Substitutions in a minibinder against a YqaJ recombinase domain

The binder covered a largely helical surface of a YqaJ viral recombinase domain-containing protein from Eumetazoa. This surface combined a row of aliphatic and aromatic side chains, a more polar neighboring helix, and loops with exposed backbone. The binder, 64 residues long, lay against it with four strands and their adjoining loops.

Target sequence: MLKWGTMNECEGVRAFTTATQMQVHESGLWLSQTGLLGASPDGLVGSSAVLEVKCPYGAREMTISEALHIKGFCVSKEGEKFSLREEHPYWHQVQGQLHLTARETCYFVVWTTKDSVIIPIARDDNWQPNLLALEDFFKAHMLPKLALPK

Starting binder: MKKKYYMSLYRKKSNPDLYVSVLADEDGEIVLLGVDNFGSDISDFDFDEDDYELLVKAPIELVN

Predicted starting complex, target first:
């Protein structure tokens, strides 16, 4: 249970490949030019996309539609369209992955034992200032700690 | 309600030249993970918090 998402990531990848027939390649870690910021997508899809899989433990025995009723659930639905809530931390994680990999689309997969959903999320250029703010924050608060004796 | 985020800096206990920066929310969900080992190859990097010491943790705001 403590590692539910890690244990079941492969199920979400399989659901994606089965539904889309797209191949997924291992990603590894992607760093900013300074190396101070990084992201590790769950996979790469083609030349312009990444894959990120979430296997929420609290919804593991629910359909995605049932899980919508969980307070703070990462996905919302309007009509027939599922979307990643922009106030959810996963949205920031997805944008970070897209900016650091210079890719255009994240296929955001939410997988449970009952079903899954694939949500295409576009890179949002309005998110880019967060990278600058994070690096400036690092310089102000963390860089002095790196200069201390080891 | 607006989520709170924190930026943390860690140093590896067994290798004090290896630093990891972690951006996470108040519940510990990792948003970004940066690694600085001054040019060392980190292609197989895996973050286990028990292997690291926390040097600083400070709040930060993200914009949508």

Structures and outcomes alike were computed, not measured, with the effect of each change inferred from how a model rated the interface. Each variant was built on and compared with the baseline, meaning the best design up to that point. All substitutions were in the binder.

1. In Y19F/L32F/L33Y/V63D, the original Tyr19 and Leu32 had packed against target Leu146 and Gly96, while Leu33 and Val63 made backbone hydrogen bonds to target Gly38 and Asn130. The variant scored below the baseline. It could not be placed reliably on the target. Two new aromatic rings may have crowded the third strand, but no substitution could be singled out.

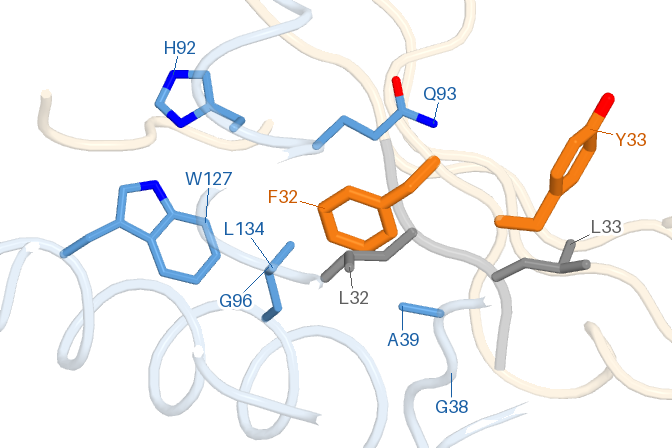
L33Y and L32F near target Gly38, Gly96 and Leu134, with old side chains gray, new ones orange and target residues blue. Only one of the repeated predictions is pictured each time, with dashes for its possible hydrogen bonds; the description keeps to bonds found in a majority of the models.

2. L9A/A58I/I60L altered three nonpolar contacts: Leu9 with target Phe138 and Leu146, Ala58 with Phe137, and Ile60 with Leu134 and Phe137. Predicted affinity was lower, and the binder's position became uncertain. Shortening Leu9 may have left a gap, although the other two changes could also have spoiled the fit.

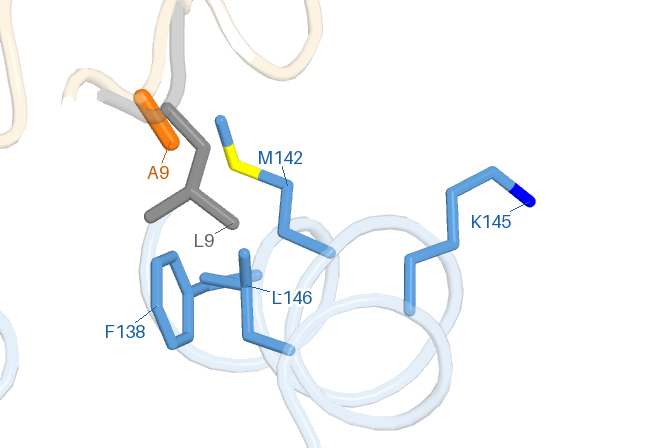
L9A beside target Phe138, Met142 and Leu146.

3. S8F/Y19R/I42V/L62Y replaced Ser8, which grazed target Met142; Tyr19, which lay on Leu146; Ile42, which had no lasting contact; and Leu62, which rested on His92, Asn130 and Leu134. This variant ranked far worse and gave no dependable complex. A charge beside the target's leucine and extra bulk at binder position 62 were both possible causes.

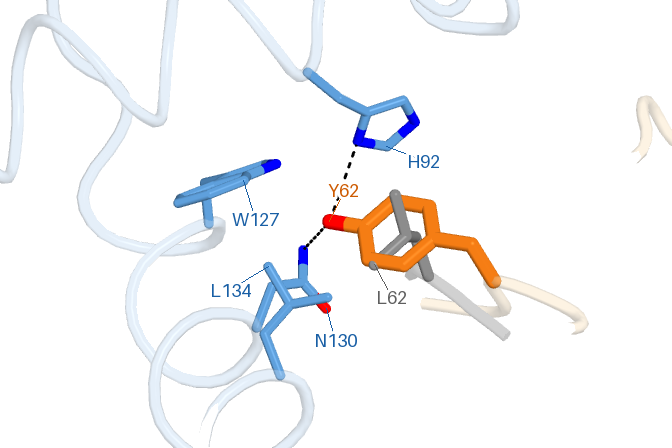
L62Y beside target His92, Asn130 and Leu134.

4. Of the residues changed in P16D/V35M/V63H, Pro16 had no regular partner, Val35 packed on target Leu29, and Val63 hydrogen-bonded to Asn130. The ranking hardly moved, so the baseline was kept. Met35 only brushed target Gly35 and Leu36. His63 preserved the bond to Asn130, as might be expected of one made through the binder's backbone.

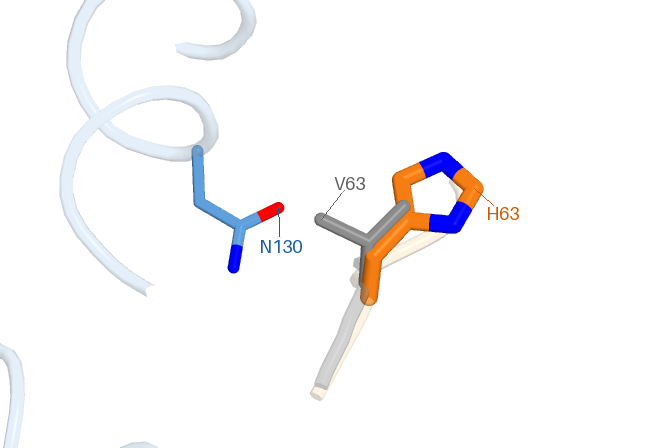
V63H beside target Asn130.

5. S8D/L23F/D36E/L62F changed two residues with little or no contact, Ser8 and Asp36, and two that packed on target Leu134, Leu23 and Leu62. It scored below the baseline, with no convincing placement. Two phenylalanines may have been too much for the space around that one target leucine, though neither was tested alone.

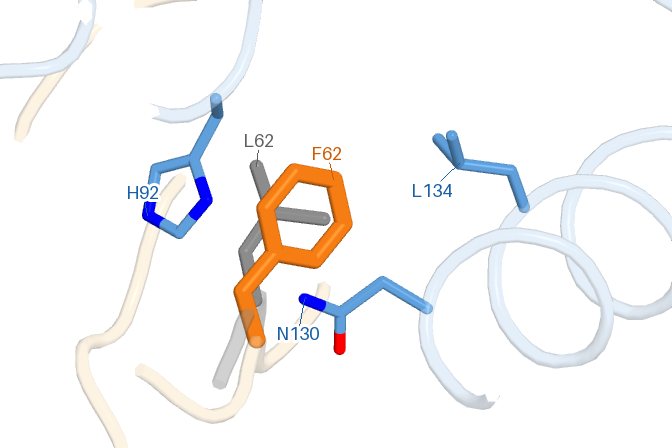
L62F beside target His92, Asn130 and Leu134.

6. L32M exchanged the leucine lying against target Gly96 for an unbranched side chain of similar size. Predicted affinity was essentially unchanged, and the substitution was not retained. Met32 packed on target Leu100, while binder Val35 lost touch with target Leu29. The position apparently accepted either nonpolar residue.

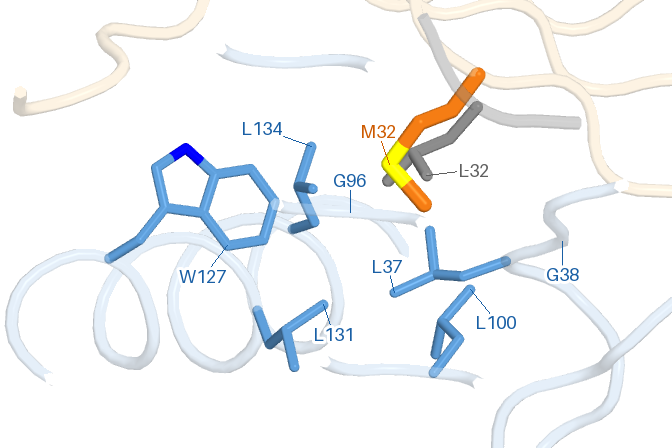
L32M near target Gly96 and Leu100.

7. Before Y5V/I42T/P59L, Tyr5 packed on target Pro89 and His92, Ile42 had no consistent contact, and Pro59 skimmed Phe137. The variant ranked far worse. Its binding geometry was unresolved, so any explanation was tentative: valine may have been too short at position 5, or losing the proline may have disturbed the fourth strand.

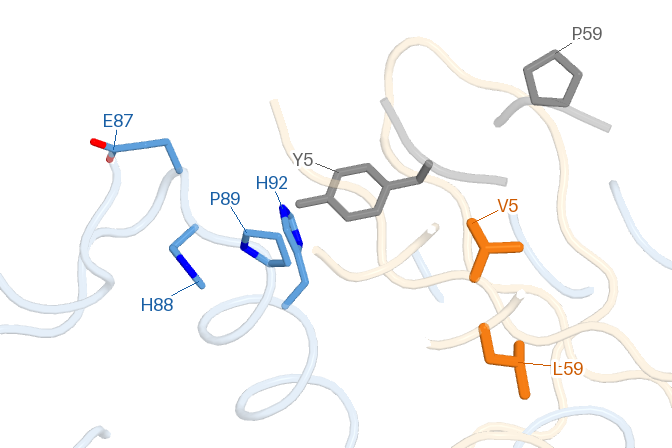
Y5V and P59L, overlaid on the baseline pose, with target Pro89 and His92.

8. L62D put a carboxylate in place of the leucine that met target His92, Asn130 and Leu134. Predicted affinity was far lower, and no reliable complex emerged. Here the loss belonged to a single substitution. Aspartate probably gave up the packing on target Leu134 and brought a charge into a site where shedding water would be costly.

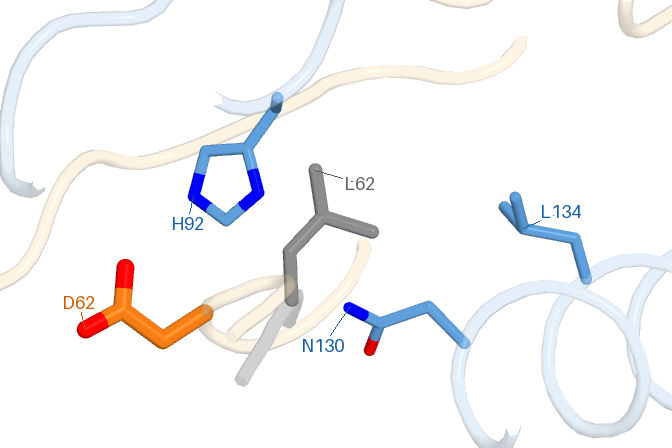
L62D, overlaid on the baseline pose, beside target His92, Asn130 and Leu134.

9. K2E/Y5L/V56A replaced Lys2, which had no stable contact, Tyr5 on target Pro89 and His92, and Val56 on Met142 and Lys145. The variant scored above the baseline and took its place. Glu2 formed a salt bridge with target Arg85 and a hydrogen bond to the His88 backbone, though it also lay against the like-charged Glu87. Leu5 kept Pro89, and Ala56 kept both partners. The new polar contacts may have outweighed those lost at binder Val35 and Asn64, but credit could not be divided among the substitutions.

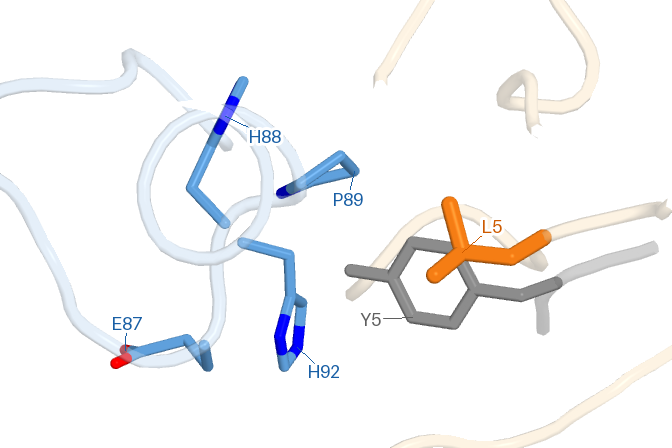
Y5L beside target Pro89 and His92.

10. L33A/L55W/L62F involved Leu33, paired backbone to backbone with target Gly38; Leu55, at the fringe of Lys145 and Leu146; and Leu62, on His92, Asn130 and Leu134. The result ranked far worse. Phe62 retained those three partners and Trp55 engaged target Lys145, but the binder shifted. The Gly38 bond disappeared, as did packing by binder Leu5 and Met7, and new contacts along the third strand apparently did not compensate.

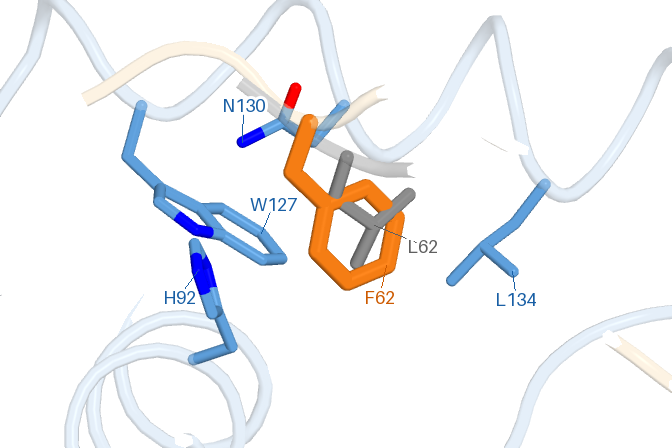
L62F beside target His92, Trp127, Asn130 and Leu134.

11. In E2I/I30V/A58Y, the outgoing Glu2 had bonded to target Arg85 and His88, Ile30 had a backbone hydrogen bond to Gln93, and Ala58 touched Phe137. Predicted affinity was lower. Val30 kept its bond, and Tyr58 spread across target Phe137, His141, Met142 and Lys145. However, Ile2 could not make the polar contacts, and binder Met7 and Ala56 lost Phe138 and Met142, respectively. The large ring may have displaced existing packing as it added its own.

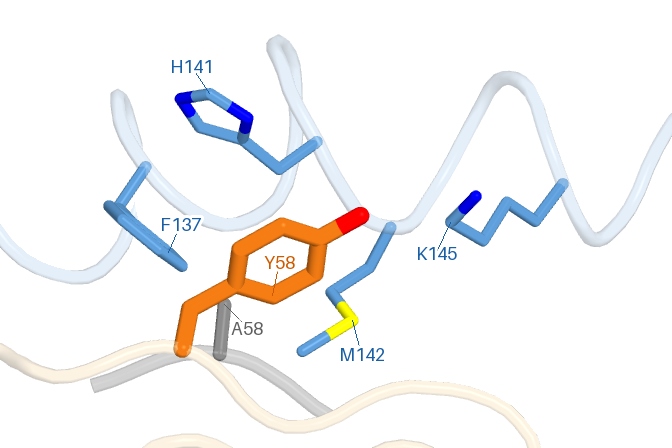
A58Y beside target Phe137, His141, Met142 and Lys145.

12. L9I/K57R/A58S changed Leu9, then on target Phe138, Met142 and Leu146, along with Lys57, barely reaching Met142, and Ala58 on Phe137. It scored far below the baseline. Ile9 traded target Leu146 for Phe137 and His141, Arg57 found no steady partner, and Ser58 stayed on Phe137. Binder Met7 lost Phe138 and Met142, and Ala56 also lost Met142, suggesting that this nonpolar patch was sensitive to side-chain shape.

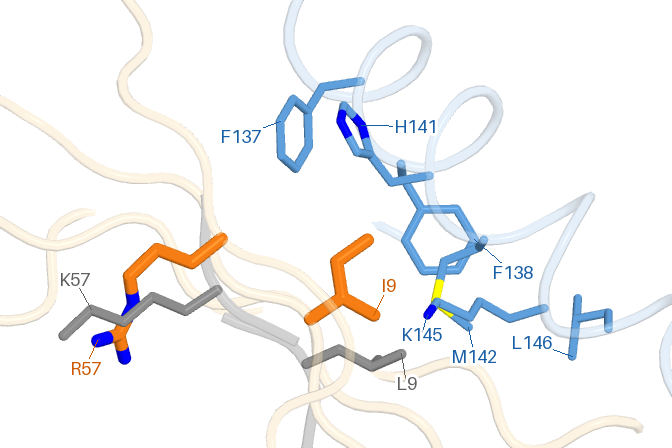
L9I and K57R near target Phe138, His141, Met142 and Leu146.

13. M1V/A56R/I60W/V63E replaced the unengaged Met1, Ala56 on target Met142 and Lys145, Ile60 on Leu134 and Phe137, and Val63, bonded to Asn130. The variant ranked far worse and had no well-defined position. Arginine may have been repelled by target Lys145, and tryptophan may have been too large, but these effects were not separated.

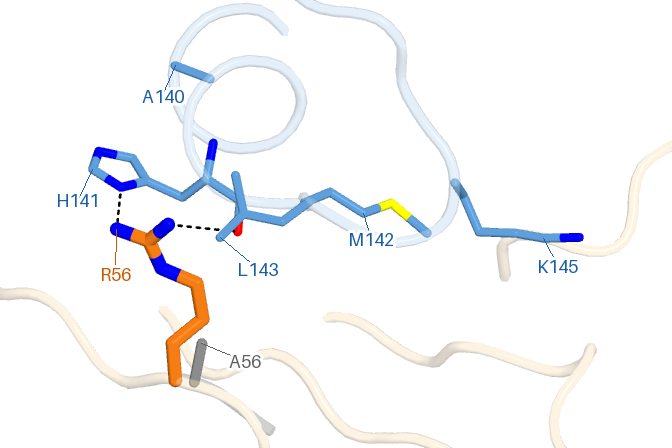
A56R beside target Met142 and Lys145.

14. D36I substituted a branched hydrocarbon for a third-strand aspartate that made no persistent contact. Predicted affinity was far higher, and the variant became the baseline. Ile36 packed on target Leu36 and Phe138. It probably covered nonpolar surface that the carboxylate could not use, and isoleucine's preference for strands may also have helped.

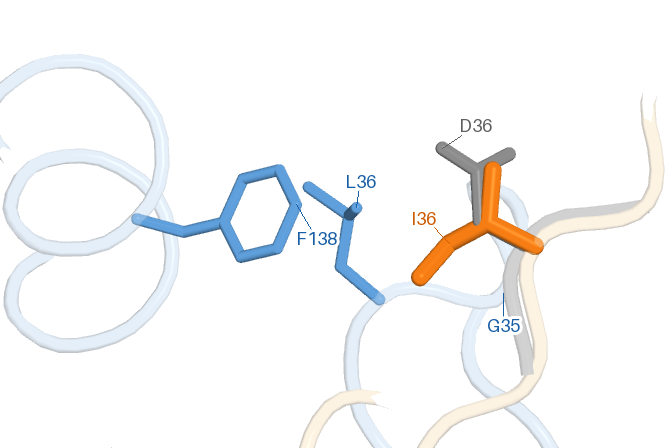
D36I beside target Gly35, Leu36 and Phe138.

15. E2K/V31I/N64R altered Glu2, which by then only packed on target Glu87; Val31, on His92 and Gln93; and Asn64, loosely beside Glu86, Trp91 and His92. It ranked level with the baseline and was not carried forward. Lys2 made no regular contact, Ile31 added target Pro89, and Arg64 formed a salt bridge with Glu86. Either the changes offset one another, or these terminal charges mattered little.

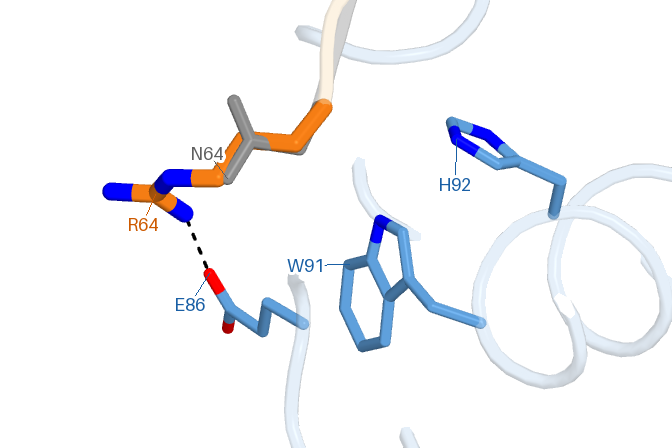
N64R beside target Glu86, Trp91 and His92.

16. In L18Q/E29D/V31I/I42V, Leu18 and Ile42 had no sustained contacts, Glu29 grazed target Tyr90, and Val31 lay on His92 and Gln93. The variant ranked better and was adopted as the baseline. Asp29 packed against and hydrogen-bonded to target Tyr90, and Ile31 again reached Pro89. Gln18 stayed unengaged, while Val42 brushed target Leu29 and Leu31. The Tyr90 bond was a plausible contributor, particularly as V31I had already appeared without a net gain, but it was not isolated.

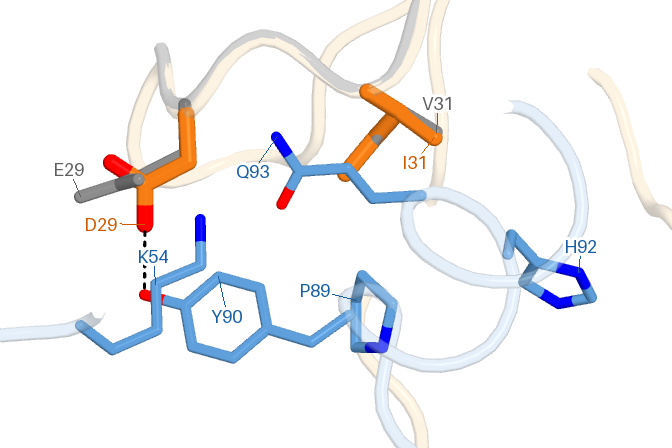
V31I and E29D near target Pro89, Tyr90, His92 and Gln93.

17. D25Q lengthened and neutralized a second-strand residue that packed on target Pro89. The variant scored far below the baseline. Gln25 still touched the proline, but binder Leu5 lost target His92, and binder Val35 lost target Leu31. These small changes did not readily account for so large a drop; the aspartate may have helped maintain the binder's local shape.

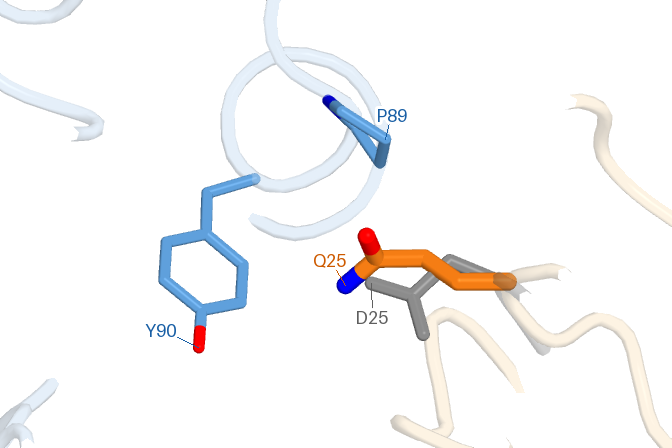
D25Q beside target Pro89 and Tyr90.

18. L5K placed a flexible, charged side chain where leucine had covered target Pro89 and His92. Predicted affinity was far lower. Lys5 kept only His92. Binder Asn64 gained contacts with target Trp91 and His92, but binder Arg11 and Pro16 lost Lys150, and Val35 lost target Leu31. Lysine probably covered the proline ring less well than leucine or the original tyrosine had.

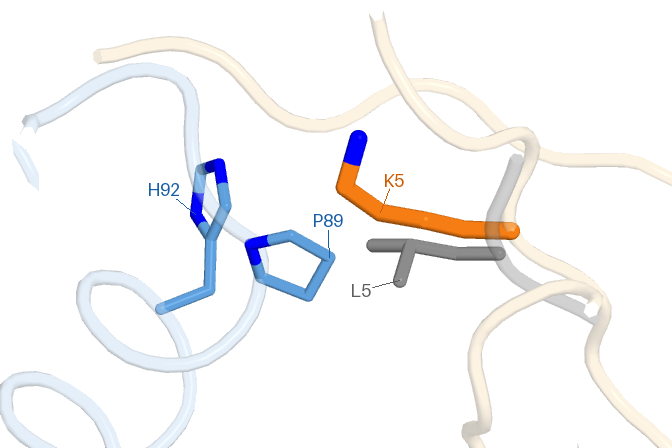
L5K beside target Pro89 and His92.

The best design was variant 16, carrying K2E/Y5L/L18Q/E29D/V31I/D36I/I42V/V56A. It ranked far better than the starting binder, and its interface was predicted with confidence.

Final binder: MEKKLYMSLYRKKSNPDQYVSVLADEDGDIILLGVINFGSDVSDFDFDEDDYELLAKAPIELVN

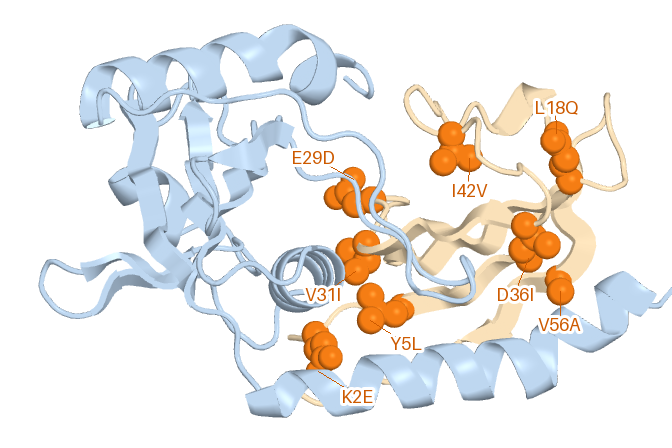
The final complex, with the target pale blue, the binder pale orange and side chains that differ from the start as orange spheres.

The predictions favored close nonpolar coverage of target Leu134, Phe137, Phe138, Met142 and Leu146, supplied by binder Met7, Leu9, Tyr19, Leu23 and Ile60, with alanines at 56 and 58. Single substitutions gave the clearest guidance: isoleucine at binder position 36 for target Leu36 and Phe138, leucine over aspartate at 62, leucine over lysine at 5, and aspartate over glutamine at 25. Position 32 accepted leucine or methionine. Backbone hydrogen bonds from binder positions 30, 33, 35 and 63 accompanied this packing, as did the bond between binder Asp29 and target Tyr90.

The predictions argued against putting charge into the packed sites at binder positions 5 and 62. Less certainly, since those changes came in groups, they disfavored reshaping Leu9 or adding large rings at 23, 33, 58, 60 and 62. Extra contacts, including salt bridges at the termini, did not reliably raise predicted affinity, and were best sought without disturbing the nonpolar packing already in place.